Fitting a nanobody to a LAGLIDADG homing endonuclease domain

How do you cover a surface where greasy helical side chains sit among acidic residues, beside a basic loop? A binder has to exclude water from the nonpolar parts without stranding the charges. That is the problem on this target, a homing endonuclease LAGLIDADG domain-containing protein from Actinomycetota.

Target sequence: MYSKHWPCIFPQHGPGRKHRRPIRLEPWQEVLVKQATEEFIRGLIDSDGCRVVANDRGVQSVRYHFSNRSDDIRGLFCAALDDLGIPWTRNARYQIAIYRKAATARLDEFVGPKA

Starting nanobody (VHH): EVQLVESGGGLVQPGGSLRLSCAASGRSISPYTLAWYRQAPGKGRELVAGINVINIPLYADSVKGRFTISRDNAKNTLYLQMNSLRPEDTAVYYCVAGRPATLRELLYDEEDFDYWGQGTLVTVSS

Here is the predicted structure of the unmutated complex.
Amino acid sequence: MYSKHWPCIFPQHGPGRKHRRPIRLEPWQEVLVKQATEEFIRGLIDSDGCRVVANDRGVQSVRYHFSNRSDDIRGLFCAALDDLGIPWTRNARYQIAIYRKAATARLDEFVGPKA
Amino acid sequence: EVQLVESGGGLVQPGGSLRLSCAASGRSISPYTLAWYRQAPGKGRELVAGINVINIPLYADSVKGRFTISRDNAKNTLYLQMNSLRPEDTAVYYCVAGRPATLRELLYDEEDFDYWGQGTLVTVSS
């Protein structure tokens, strides 16, 4: 009984947390939120992810993976991708993968290869 | 479970500065919205400043321009830089953490914060 997320999973009417008013943002604030979201994703990939170049039958392709045992951190990572419209898949129990060409190209705009 | 321990409180003269720190242990703070609450003698708790998971801050009107909230996820630490302190800033300051439902959600009700530190006393007096 330690996390408010537990009650939110079951009763639809009880918690009401998902119905809290969203903050209305001016256009300049939306730009800042987008940039902050990109920095959040970059930080997580830098710490717990990787960018690889795969050879799929002679075709070079980029893939991003993110692995973290925390359900909360993986959930926020996926929510950040959703906010930016970047599709992802669950590759394993603790792993998120991004491999669609448009999605990896979008990530390359603010993440890219590690130094 | 995340545990929160505040430090940096003390006695300071009006117009002075103080920096509060909140060391977290047990879990990473990265998935949490973090905030500072305060409670003056004989008064209820009030939100001072918050900072969400993507580093967007908010401030109570009474402290805007004087206080700066920040977080360092790598050091698992939350900070509050307090400048131009006034006697009405005298209070016990609490570090708090809660789990947001979305990245943009700002937590501003006491019930949204599951984890509370013991508090650190700040006294602003000549």

All structures and binding outcomes here are computed rather than measured. Numbering runs sequentially along each chain, without an antibody scheme, and "the template" means the best design so far.

In the starting model, binder CDR1 residue P31 rests on target D72 and I73. In CDR2, V53 meets target L76, I54 meets A36 and F40, and I56 meets V33. In CDR3, L103 covers target L76, A79 and A80, and L106 touches I23, while R99, R104 and D112 form salt bridges with target D72, E30 and R20, respectively.

The first mutant, P31->L/R104->W, underperforms in silico. Tryptophan cannot replace the salt bridge from binder R104 to target E30, and leucine frees a backbone that proline restrained. Either could hurt, but the mutant has no reliable pose to inspect.

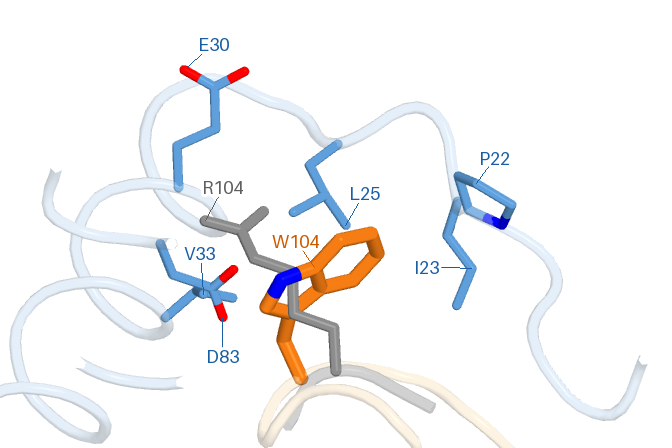
Binder R104->W near target E30, V33 and D83, with the old side chain gray, the new one orange and target residues blue. In every panel, a dashed line is a polar contact in that particular model; some don't hold up in repeat predictions, and the text doesn't count them.

A101->E/E111->W is computed to be unfavorable. Neither original residue touches the target steadily, and the mutant's placement is uncertain, so contacts do not explain the result.

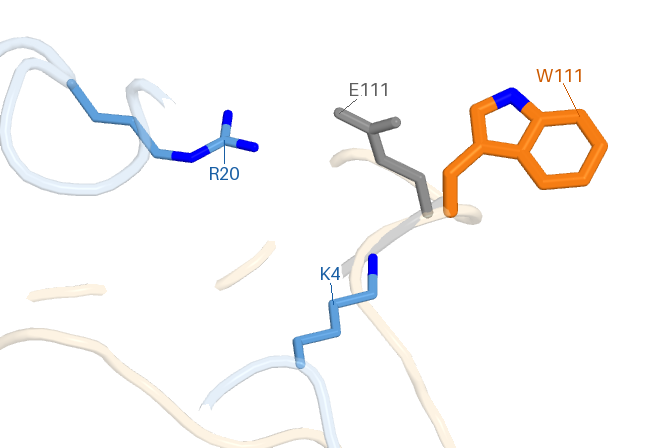
Binder E111->W, laid onto the template's pose, with target K4 and R20.

I56->F/D109->E underperforms the template in silico. Binder I56 lies against target V33, while D109 has no steady partner. A rigid ring may fit that spot less well than isoleucine, though the model is too uncertain to show it.

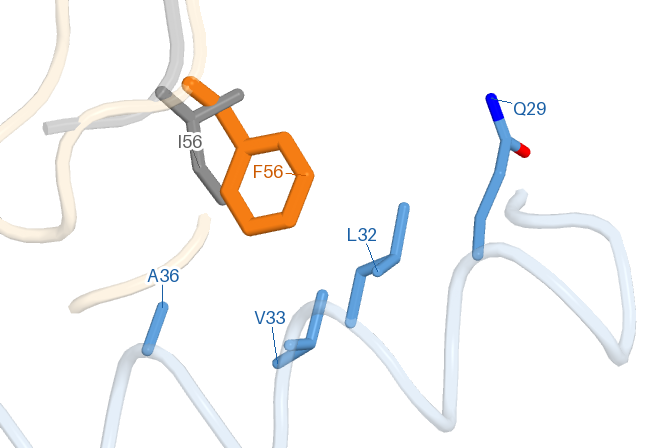
Binder I56->F with target Q29, L32, V33 and A36.

P31->Y/T102->R is computed to be favorable and becomes the template. Binder Y31 keeps target I73 and trades D72 for L44, a plausible match for an aromatic ring. R102 grazes target L76, A79 and D83, where threonine made no steady contact. The pose shifts, giving binder R27 a hydrogen bond to target S70 while I54 leaves target F40 and I56 leaves V33. Neither substitution can be credited alone.

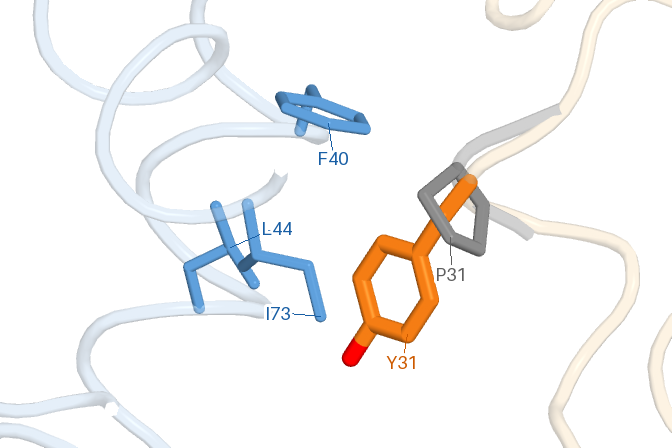
Binder P31->Y with target F40, L44 and I73, the old binder laid onto the new pose.

With E105->Y/D109->S, the computed effect is unfavorable. In the template, binder E105 forms a salt bridge with target R20, and D109 lies against K18. No dependable pose emerges, but removing two acids beside a basic loop may cost electrostatic attraction.

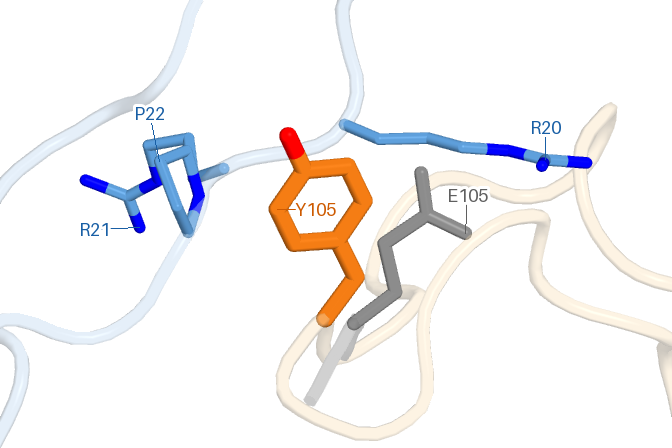
Binder E105->Y, laid onto the template's pose, with target R20, R21 and P22.

R102->S/D109->R underperforms in silico. It shortens binder R102, which brushes the target helix bearing D83, and puts a positive charge where D109 met target K18. Repulsion is conceivable, but the new contacts are unresolved.

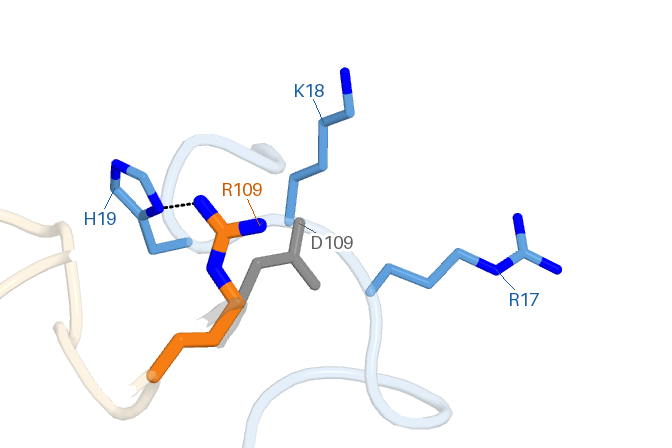
Binder D109->R with target R17, K18 and H19.

I56->Y/L106->V is computed to be strongly unfavorable. Binder I56 now sits against target W6 and F10, and L106 against I23. Tyrosine adds bulk and a hydroxyl while valine shortens the reach, so both could spoil nonpolar packing. The mutant cannot be placed with confidence.

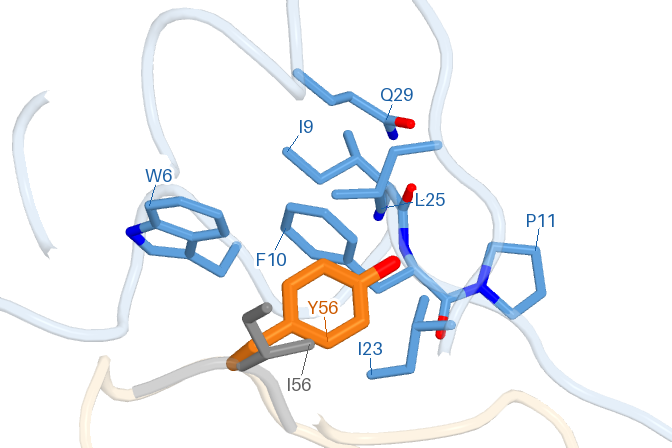
Binder I56->Y, laid onto the template's pose, with target W6, F10, I23 and L25.

I51->H/L103->W underperforms by a wide margin in silico. Binder L103 nestles among target T37, F40, L76 and A80, where tryptophan may be too large. I51 has no steady target contact, but histidine there could disturb the nanobody's own core. Without a trustworthy pose, both remain guesses.

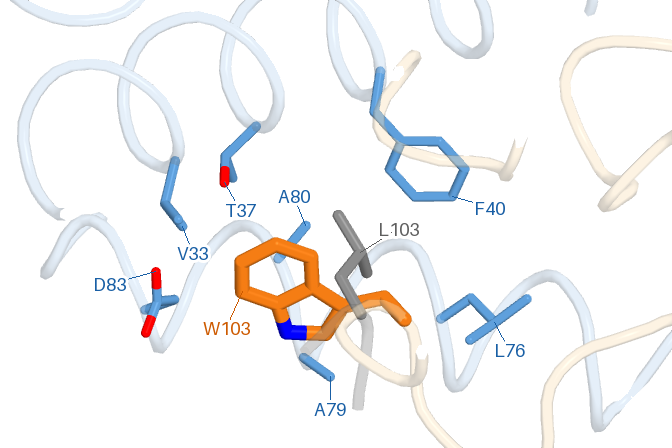
Binder L103->W with target T37, F40, L76, A79 and A80.

S30->L/A101->T outperforms the template in silico and is carried forward. Binder S30 only skimmed target F40, whereas leucine packs against F40, G43 and L44, plausibly using the room that glycine leaves on the helix. Position 101 stays in light contact, exchanging target A79 for D72.

The pose moves as well. Binder Y31 gains a hydrogen bond to target D48, and I54 and I56 regain target F40 and V33. Binder R27 loses its links to target S70 and D72, and L103 leaves L76. The leucine is a tempting explanation, but it is not tested alone.

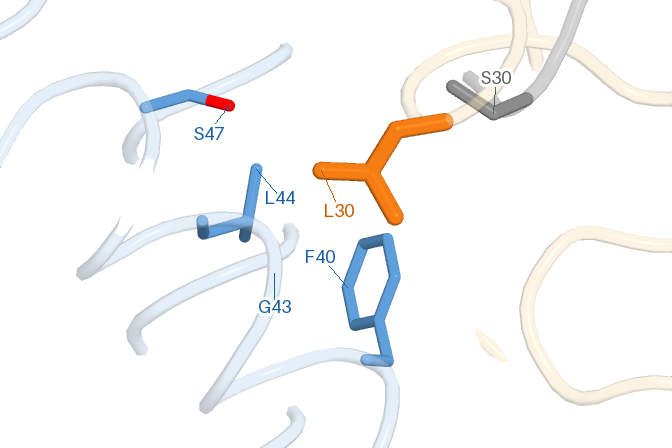
Binder S30->L with target F40, G43, L44 and S47.

For L58->N/E105->G, the computed result is very unfavorable. Binder L58 rests on target Q12, and E105 pairs with R20. Glycine cannot keep that salt bridge and may loosen CDR3, while asparagine offers less nonpolar surface. No clear pose shows which matters.

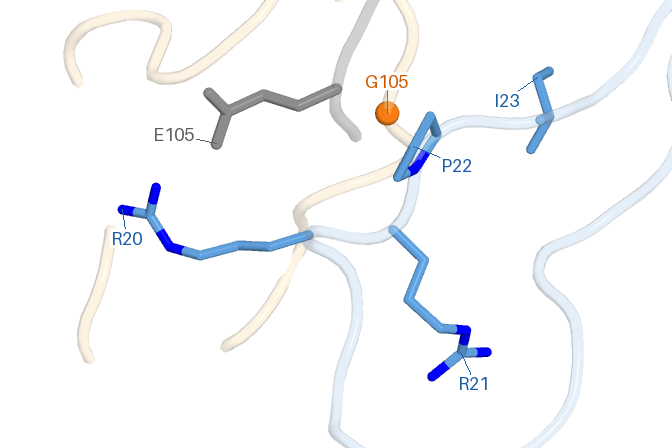
Binder E105->G, laid onto the template's pose, with target R20, R21, P22 and I23.

R99->P/E105->G is computed to be about neutral, and the template stays. Binder position 99 loses a faint contact with target S70, and 105 loses R20, while a shifted pose returns L103 to target L76. The salt bridge is thus dispensable here, which suggests that L58->N, alone or in combination, contributes to the previous mutant's drop.

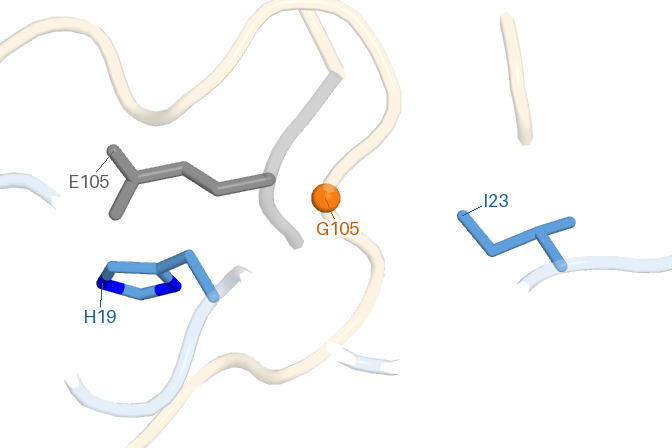
Binder E105->G with target H19 and I23, the old binder laid onto the new pose.

Y108->T/D109->R underperforms badly in silico. Binder Y108 lay against target H13 and H19, but threonine just grazes P15, and R109 loses the aspartate's light contact with K18 and H19. Binder L47, P57 and L103 pick up target P15, P7 and L76. However, I54 leaves target F40, and the salt bridges from binder R104 and E105 to target D83 and R20 break, so the damage appears to spread across the interface.

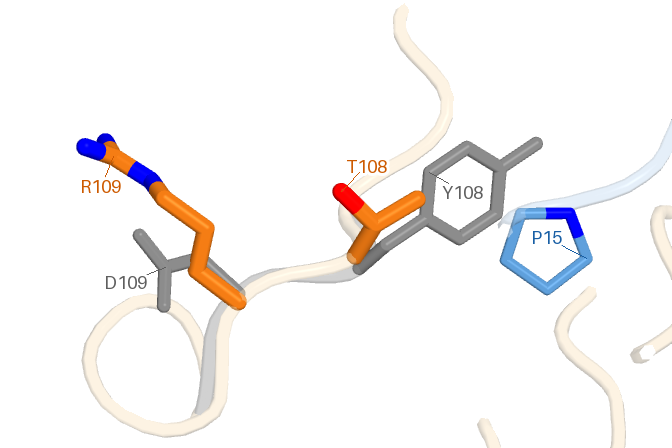
Binder Y108->T/D109->R with target P15, the old binder laid onto the new pose.

Y31->P/L107->F is computed to be unfavorable. Proline returns to target D72 and I73, giving up L44 and the hydrogen bond to D48. Binder position 107 trades packing against target R20 for glancing contact with K18 and H19. As the pose shifts, binder V53 and L103 gain target L76, L30 swaps target G43 for I73, and I56 loses V33. This fits a useful role for Y31 without isolating it.

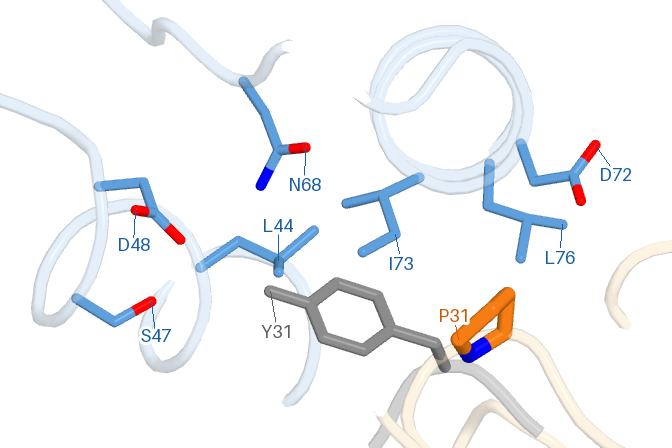
Binder Y31->P with target L44, D48, D72 and I73.

P57->T/D109->R roughly ties with the template in silico and is not kept. Binder position 57 loses target F10, and R109 still brushes K18. Arginine is tolerated here, so charge repulsion alone is a poor explanation for the earlier mutants carrying it.

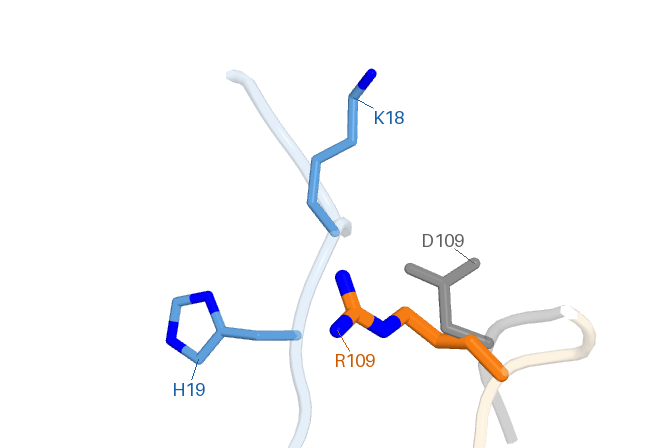
Binder D109->R with target K18 and H19.

P57->T/Y108->T outperforms the template in silico and replaces it. Binder T57 again gives up target F10, and T108 only skims H19 and R21 where tyrosine packed against H13 and H19. The pose shifts and binder I54 adds target V33, so better seating may outweigh the local losses. Both substitutions fare better together than either does with D109->R, which points to a dependence on context.

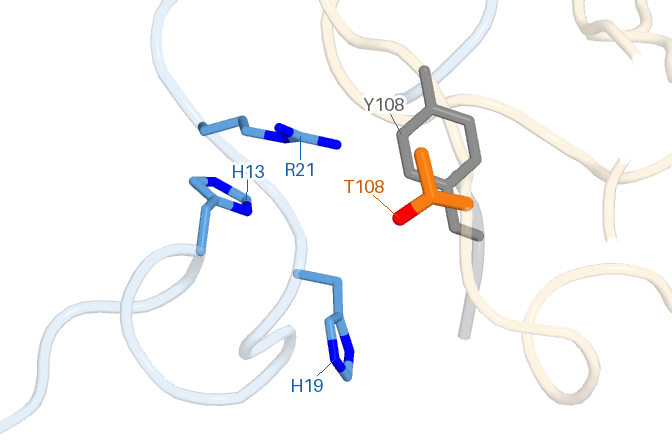
Binder Y108->T with target H13, H19 and R21.

This last mutant is the best overall and carries S30->L/P31->Y/P57->T/A101->T/T102->R/Y108->T. It far outperforms the starting nanobody in silico, although its predicted interface is only moderately confident.

Final sequence: EVQLVESGGGLVQPGGSLRLSCAASGRSILYYTLAWYRQAPGKGRELVAGINVINITLYADSVKGRFTISRDNAKNTLYLQMNSLRPEDTAVYYCVAGRPTRLRELLTDEEDFDYWGQGTLVTVSS

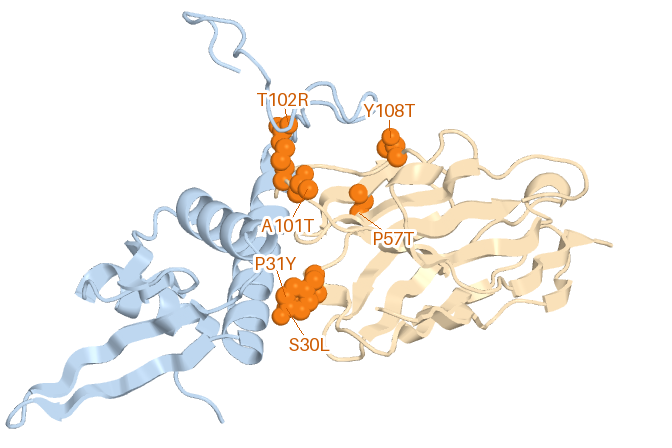
The final complex, with the target pale blue, the binder pale orange and side chains that differ from the start as orange spheres.

So what does this target want? The predictions favor a nonpolar center around target F40, covered by aliphatic side chains at binder L30, V53, I54 and L103, with I56 reaching target I23 and L25. At binder position 31 they favor tyrosine, which can both pack against target L44 and I73 and hydrogen-bond to D48.

Around that center, the favored model has polar partners. Binder R104 pairs with target E30 and D83, T101 and E105 engage target R20, and D109 rests on target H19, though the E105 salt bridge appears optional in one setting. Threonines at binder 57 and 108 are favored as a pair.

The predictions argue against bulky aromatics at binder 56, 103 and 104, against shortening L106 or making L58 polar, and against combining T108 with R109. Each warning comes from a double mutant, so it applies most firmly to the combination actually modelled.